Scientist: The target is Gar1, an H/ACA RNA-protein complex protein from Nitrososphaerota, or possibly one domain of it: MEEVGTVLRRARSGMVIVKLKREPKEGQVLCDSKGRPVGKVVEVFGPVRSPYASLMPKTDRVEGLLGEKVFTRD

The starting design is an 87-residue minibinder: SARREFAEQIEGLSPARLRLLMRAIRAFLAGRISEDELERIRNEAMAPLFPPPSRAARRSPALRRDRAEVLREQFQEFIRLARAVFQ

This is the structural model for those sequences.
């Protein structure tokens, strides 16, 4: 697994916002440190040196993931 | 450090855009322009560093609103860094 970024917060739309360190592709599923799904990438946005991603959530526990790292699946 | 973090945000700007941005920052810190005006100038100066929105974002007002909220917060961090670096 490769670190992609950190969960920033849940947006008003219900999407999970991630502050990225590495750019994933649209549609990629990101997971937590234990390999459990967090969400699927819908959009990458923001500055190229400090990008963000919006994730369609795949977990009900987003608040427990705030500040936690997210990873690519193998 | 604040100086390193600020440098990372502006990395890749042309000299002309960097000069425009730096003049705006100095004007803001001196109280000559508002925060809203600084945001507008920064967005114009840094436009080449922001990729265009995805197809999904163009078709969804909710996603556009989400982006705006996140980018506004990123701008507040930019102000914090500018104050720390330039006083």
């Amino acid at each position: 697994m490769e670190e992609v970024g950190t969960v920033l917060r849940r947006a008003r739309s219900g999407m999970v916002i991630v502050k990225l360190k590495r750019e994933p592709k649209e549609g990629q599923v990101l997971c937590d440190s234990k390999g459990r799904p967090v969400g699927k990438v819908v959009e990458v946005f923001g500055p190229v040196r400090s990008p963000y991603a919006s994730l369609m959530p795949k977990t009900d526990r987003v608040e427990g993931l705030l500040g936690e790292k997210v990873f690519t699946r193998d | 450090s604040a100086r390193r973090e600020f440098a990372e945000q502006i990395e890749g700007l042309s000299p002309a855009r960097l000069r425009l941005l730096m003049r705006a920052i100095r004007a803001f810190l001196a109280g000559r322009i508002s925060e809203d005006e600084l945001e507008r100038i920064r967005n114009e100066a840094m436009a080449p560093l922001f990729p265009p929105p995805s197809r999904a974002a163009r078709r969804s007002p909710a996603l556009r609103r989400d982006r705006a909220e996140v980018l506004r917060e990123q701008f507040q961090e930019f102000i914090r860094l500018a104050r720390a670096v330039f006083q």

How does it sit?

Colleague: Mostly with helix 5 against the target's strands. The binder's Val70 packs on the target's Ile17, Phe45 and Tyr52, and its Leu71 on Phe45. Binder Glu11, Arg67, Glu69 and Glu73 form salt bridges with target Arg49, Glu43, Arg12 and Arg9, respectively, while binder Leu49 and Phe50 meet the target loop from Gly46 to Val48. All structures and outcomes here are computed, not measured.

Scientist: Taking that as the parent, what does R67Q do in helix 5?

Colleague: It ranks about the same, so the parent stays. Glutamine replaces the salt bridge to target Glu43 with a hydrogen bond and still packs on Phe45. The binder's Ser54 also picks up Glu43, so the charge pair seems dispensable.

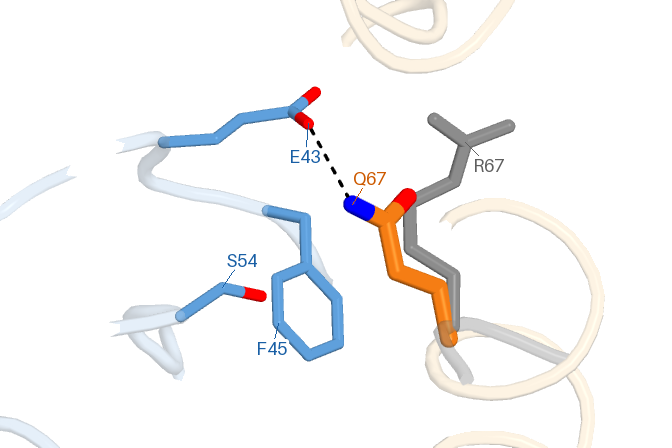
R67Q beside target Glu43, Phe45 and Ser54, with the old side chain gray, the new one orange and target residues blue. Only one of the repeated predictions is pictured each time, with dashes for its possible hydrogen bonds; the discussion ignores those that don't recur across predictions.

Scientist: And D66W, next door?

Colleague: It is predicted to bind far worse. Asp66 packs on target Ala11 and hydrogen-bonds to Ser13, whereas the mutant has no reliable docked position. Tryptophan is probably too bulky for this spot.

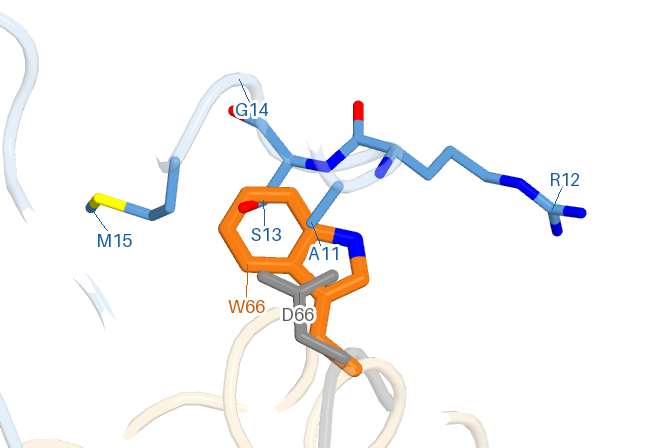
D66W laid onto the parent's pose, near target Ala11, Arg12 and Ser13.

Scientist: What about R67H+E73Y?

Colleague: The predicted effect is neutral, and neither is kept. Histidine hydrogen-bonds to target Glu43 and packs on Phe45, much as glutamine does. Tyrosine trades the Arg9 salt bridge for packing on target Leu8. Elsewhere, binder Ser54 gains a bond to Glu43 and Leu71 loses Phe45, so gains and losses may cancel.

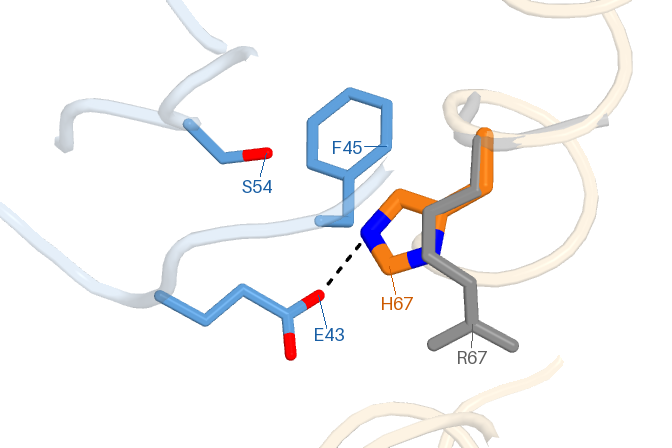
R67H with target Glu43, Phe45 and Ser54.

Scientist: How does E11S+Q74N fare?

Colleague: It ranks better and becomes the parent. Gln74 only grazes target Pro47 and Tyr52, but the shorter asparagine packs on both and hydrogen-bonds to Ser50 and Tyr52. Ser11 replaces the salt bridge to target Arg49 with a backbone hydrogen bond. Binder Pro51 and Ser54 also gain contact with Val48 and Glu43, respectively. Asparagine may place its amide more snugly, but neither mutation can take sole credit.

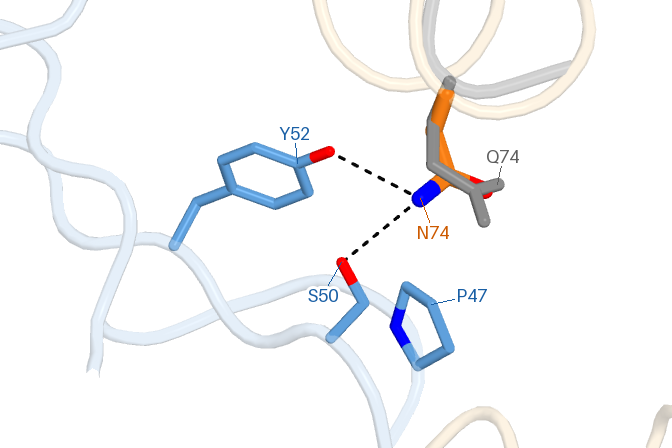
Q74N with target Pro47, Ser50 and Tyr52.

Scientist: What happens with D66R?

Colleague: This mutant is expected to be a much weaker binder. Asp66 hydrogen-bonds to both the side chain and backbone of target Ser13, and with arginine the complex cannot be placed with confidence. As with tryptophan, size is a likely problem, perhaps compounded by positive charge near target Arg12.

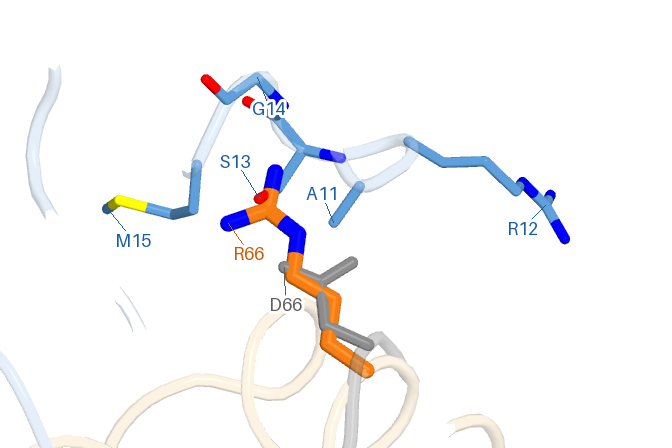
D66R laid onto the parent's pose, near target Ala11, Arg12 and Ser13.

Scientist: And S54L+V70R?

Colleague: It underperforms badly in silico, with no dependable binding arrangement. Leucine cannot make the loop serine's hydrogen bond to target Glu43, and arginine brings a long, charged chain to the hydrophobic patch of Ile17, Phe45 and Tyr52. Either could contribute.

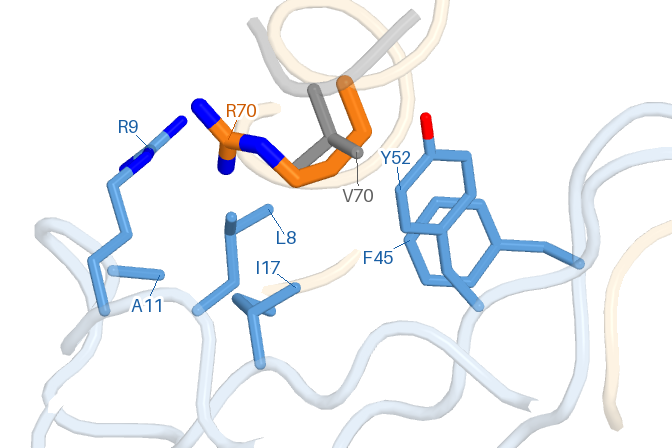
V70R laid onto the parent's pose, near target Ile17, Phe45 and Tyr52.

Scientist: What does A62R+L71K give?

Colleague: It ranks worse, and how it docks is uncertain. In the parent, Ala62 just brushes target Ser13 and Leu71 packs on Phe45. Lysine may be a poor substitute against that ring, though the larger residue at 62 could also matter.

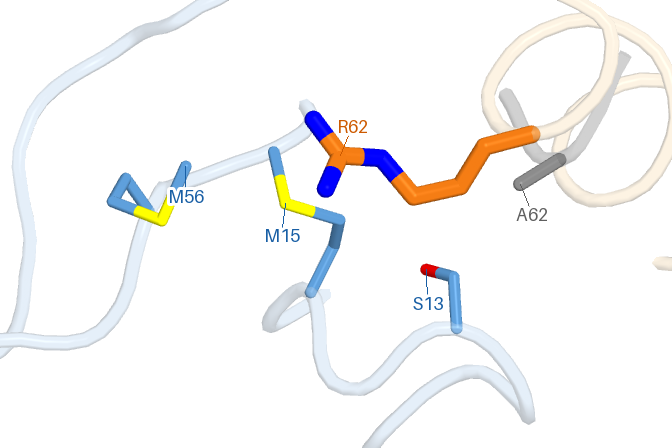
A62R with target Ser13, Met15 and Met56.

Scientist: How about L49Q+V70I?

Colleague: Predicted binding is essentially unchanged, so the parent stays. Gln49, in helix 3, keeps the packing and backbone hydrogen bond with target Val48. Isoleucine, branched near the backbone like valine, covers the same Ile17, Phe45 and Tyr52. Binder Ser11 and Ser54 lose contacts at no evident net cost.

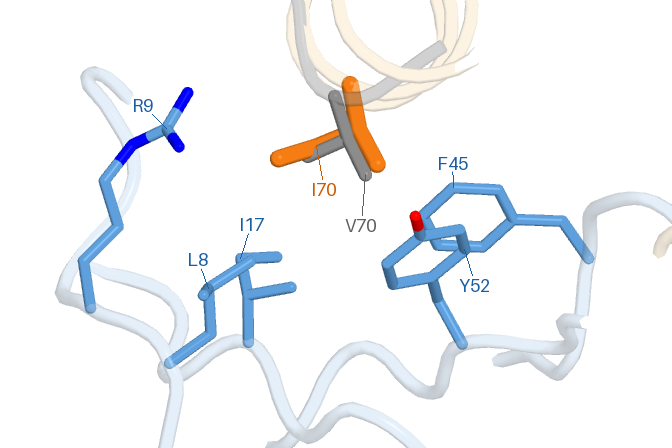
V70I with target Ile17, Phe45 and Tyr52.

Scientist: And V70L+L71F?

Colleague: The predicted effect is strongly negative. Both parent residues pack on target Phe45, and the mutant finds no convincing fit. Since both replacements are hydrophobic, shape or bulk probably matters here, though the pair doesn't reveal which position objects.

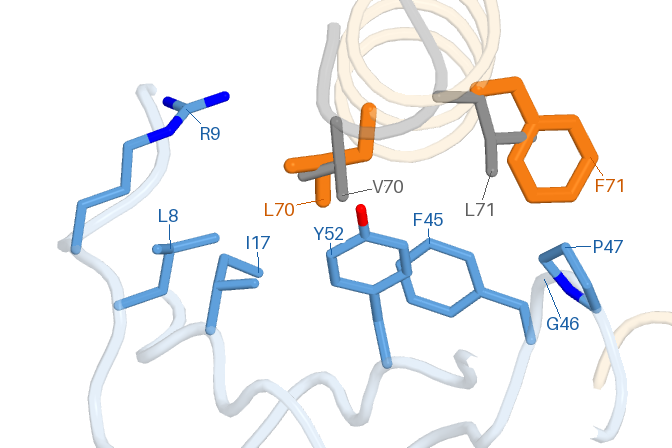
V70L+L71F with target Ile17, Phe45, Pro47 and Tyr52.

Scientist: What about L71G alone?

Colleague: It is predicted to bind worse. Glycine makes no lasting target contact where leucine packs on Phe45, and a new salt bridge from binder Glu69 to target Arg9 doesn't compensate. Leucine's packing seems useful, and glycine may also loosen the helix.

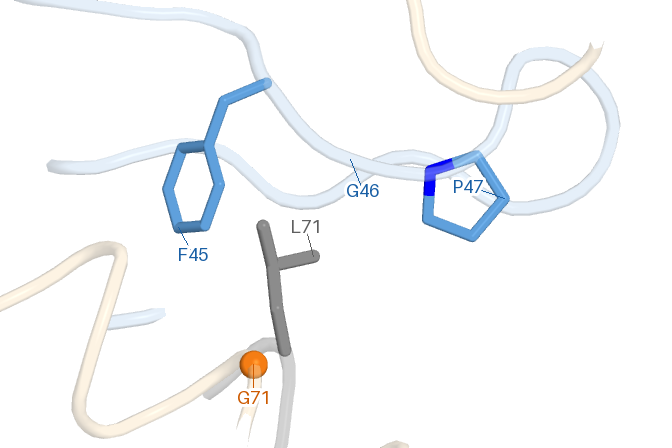
L71G with target Phe45, Gly46 and Pro47.

Scientist: How does A62L+E69Q do?

Colleague: It underperforms the parent in silico. Leu62 now packs on target Ser13, but Gln69 loses the Arg12 salt bridge and only skims Arg9. The lost charge pair may cost something, but so may enlarging residue 62, which the A62R mutant also does.

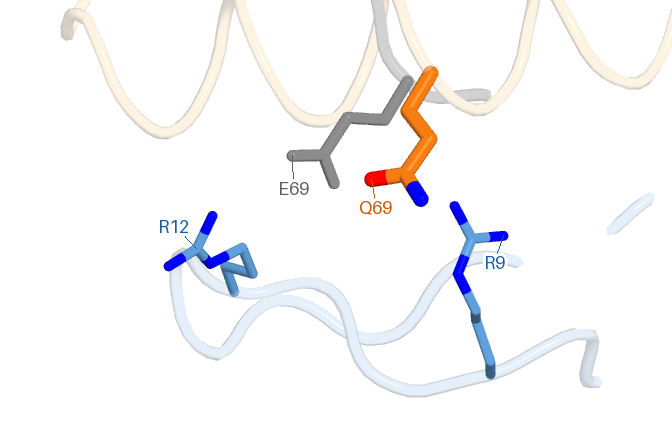
E69Q with target Arg9 and Arg12.

Scientist: What does P51K do, in the loop after helix 3?

Colleague: It is expected to be a much stronger binder and becomes the parent. The proline packs only on target Val48. Lysine lies along the target's Val44, Phe45, Val48 and Pro51, forms a salt bridge with Glu23, and makes a backbone-to-backbone hydrogen bond with Gly46. It plausibly offers a nonpolar stem, a charged tip and the backbone NH that proline lacks. That appears to outweigh some contacts lost by binder Ser11, Leu49 and Asn74.

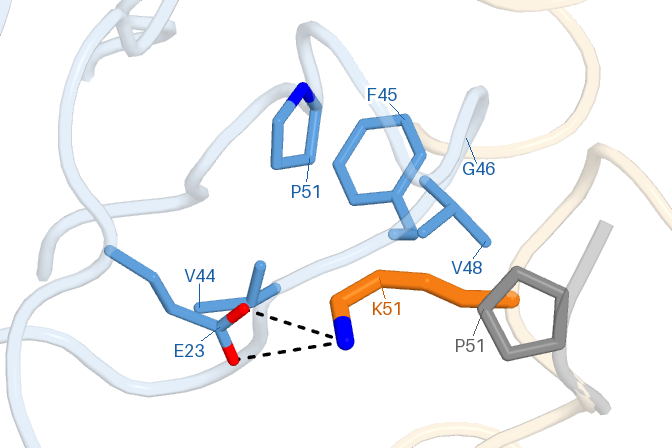
P51K with target Glu23, Val44, Phe45, Gly46, Val48 and Pro51.

Scientist: And S11K+L49P?

Colleague: It ranks far worse. Ser11 hydrogen-bonds to target Arg49, which lysine hardly reaches, and proline loses the backbone bond to Val48. Binder Lys51 also slips off the target's Val48 and Pro51. Proline may distort this stretch, while lysine may be repelled by Arg49.

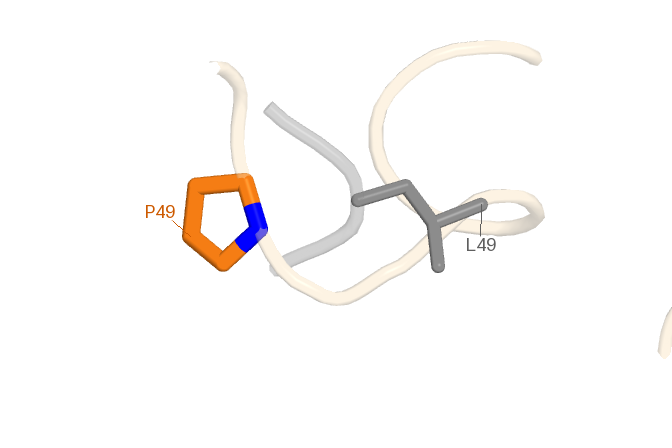
L49P, with no target residue close enough to be drawn.

Scientist: What about L49I+L71V?

Colleague: The predicted effect is negative. Ile49 keeps the backbone bond to target Val48, but the shorter Val71 scarcely meets Phe45, and binder Ser54 stops packing on Glu43. That echoes L71G, although isoleucine may share the blame.

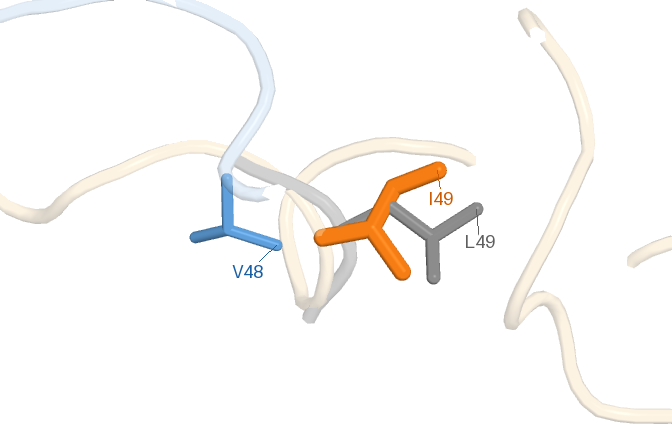
L49I with target Val48.

Scientist: How does A56F+D66N compare?

Colleague: It ranks level with the parent and isn't kept. Ala56, in helix 4, is at the fringe of target Val42, and phenylalanine finds no stable contact. Asn66 no longer packs on target Ala11 but hydrogen-bonds to the target's Ser13 and Ser54. Binder Glu69 trades its Arg12 salt bridge for a bond to that residue's backbone and packing on Ala11.

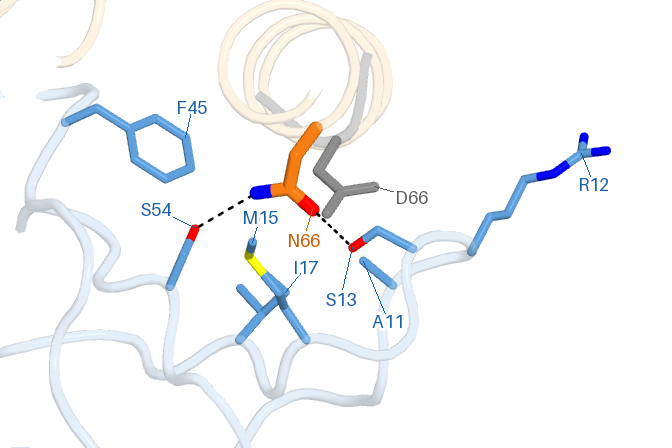
D66N with target Ala11, Arg12, Ser13 and Ser54.

Scientist: And K51R+N74S?

Colleague: It is expected to be a weaker binder. Arginine keeps the salt bridge to target Glu23 and the Gly46 backbone bond but loses packing on the target's Pro51. Ser74 loses asparagine's hydrogen bond to Tyr52, probably because it is too short. Either loss could be responsible.

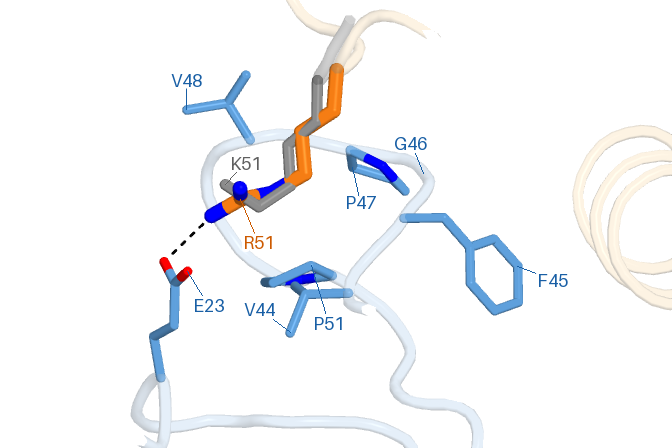
K51R with target Glu23, Val44, Phe45, Gly46, Val48 and Pro51.

Scientist: What does D66N do by itself?

Colleague: It ranks about the same, so the parent stays. Asparagine again bonds to the target's Ser13 and Ser54, Glu69 shifts as before, and binder Ser54 loses Glu43 while Arg67 packs on it. A56F thus seems to add little. Set against tryptophan and arginine, this suggests position 66 needs a compact polar residue more than a negative charge.

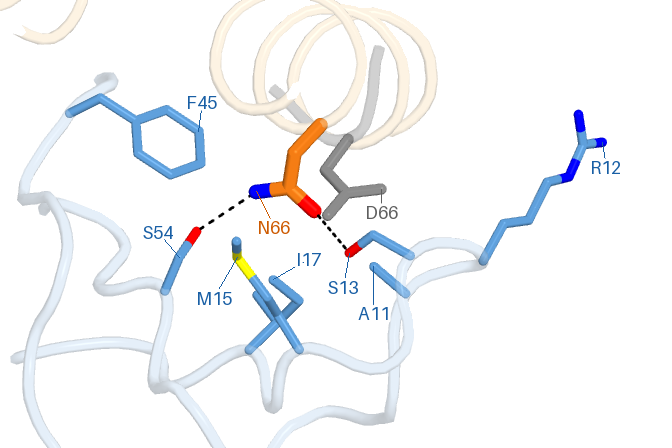
D66N with target Ala11, Arg12, Ser13 and Ser54.

Scientist: Which design is best overall?

Colleague: The one carrying E11S+P51K+Q74N, which is predicted to bind far better than the start, with a confidently modelled interface: SARREFAEQISGLSPARLRLLMRAIRAFLAGRISEDELERIRNEAMAPLFKPPSRAARRSPALRRDRAEVLRENFQEFIRLARAVFQ

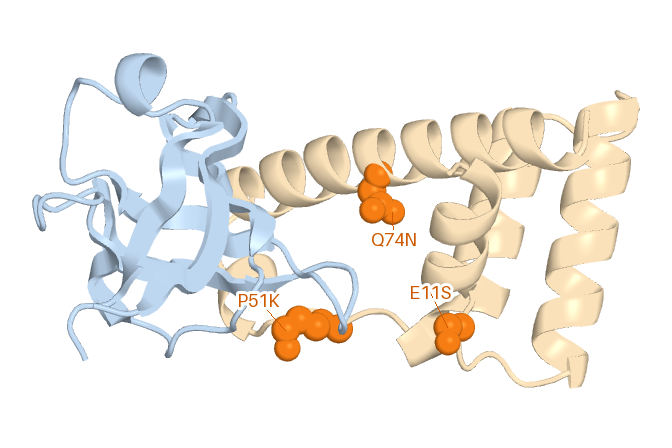
The final complex, with the target pale blue, the binder pale orange and side chains that differ from the start as orange spheres.

Scientist: So what does this target want from a binder?

Colleague: The predictions favor a closely fitted hydrophobic center, with valine or isoleucine at binder position 70 against target Ile17, Phe45 and Tyr52, and leucine at 71 against Phe45. The clearest gain is lysine at 51, reaching target Glu23 while its backbone pairs with Gly46. Position 49 should preserve its backbone bond to Val48.

Around that center, they favor aspartate or asparagine at 66 beside target Ser13, and the combination of Ser11 and Asn74, bonding to target Arg49 and Tyr52. Binder Glu69 and Glu73 complement target Arg12 and Arg9, though neither salt bridge looks indispensable, and position 67 accepts arginine, glutamine or histidine.

They argue against bulky residues at 66 and against stripping the side chain from 71. On the less certain evidence of paired mutations, they also disfavor proline at 49, large residues at 62, and charge or other changes of shape at 70 and 71.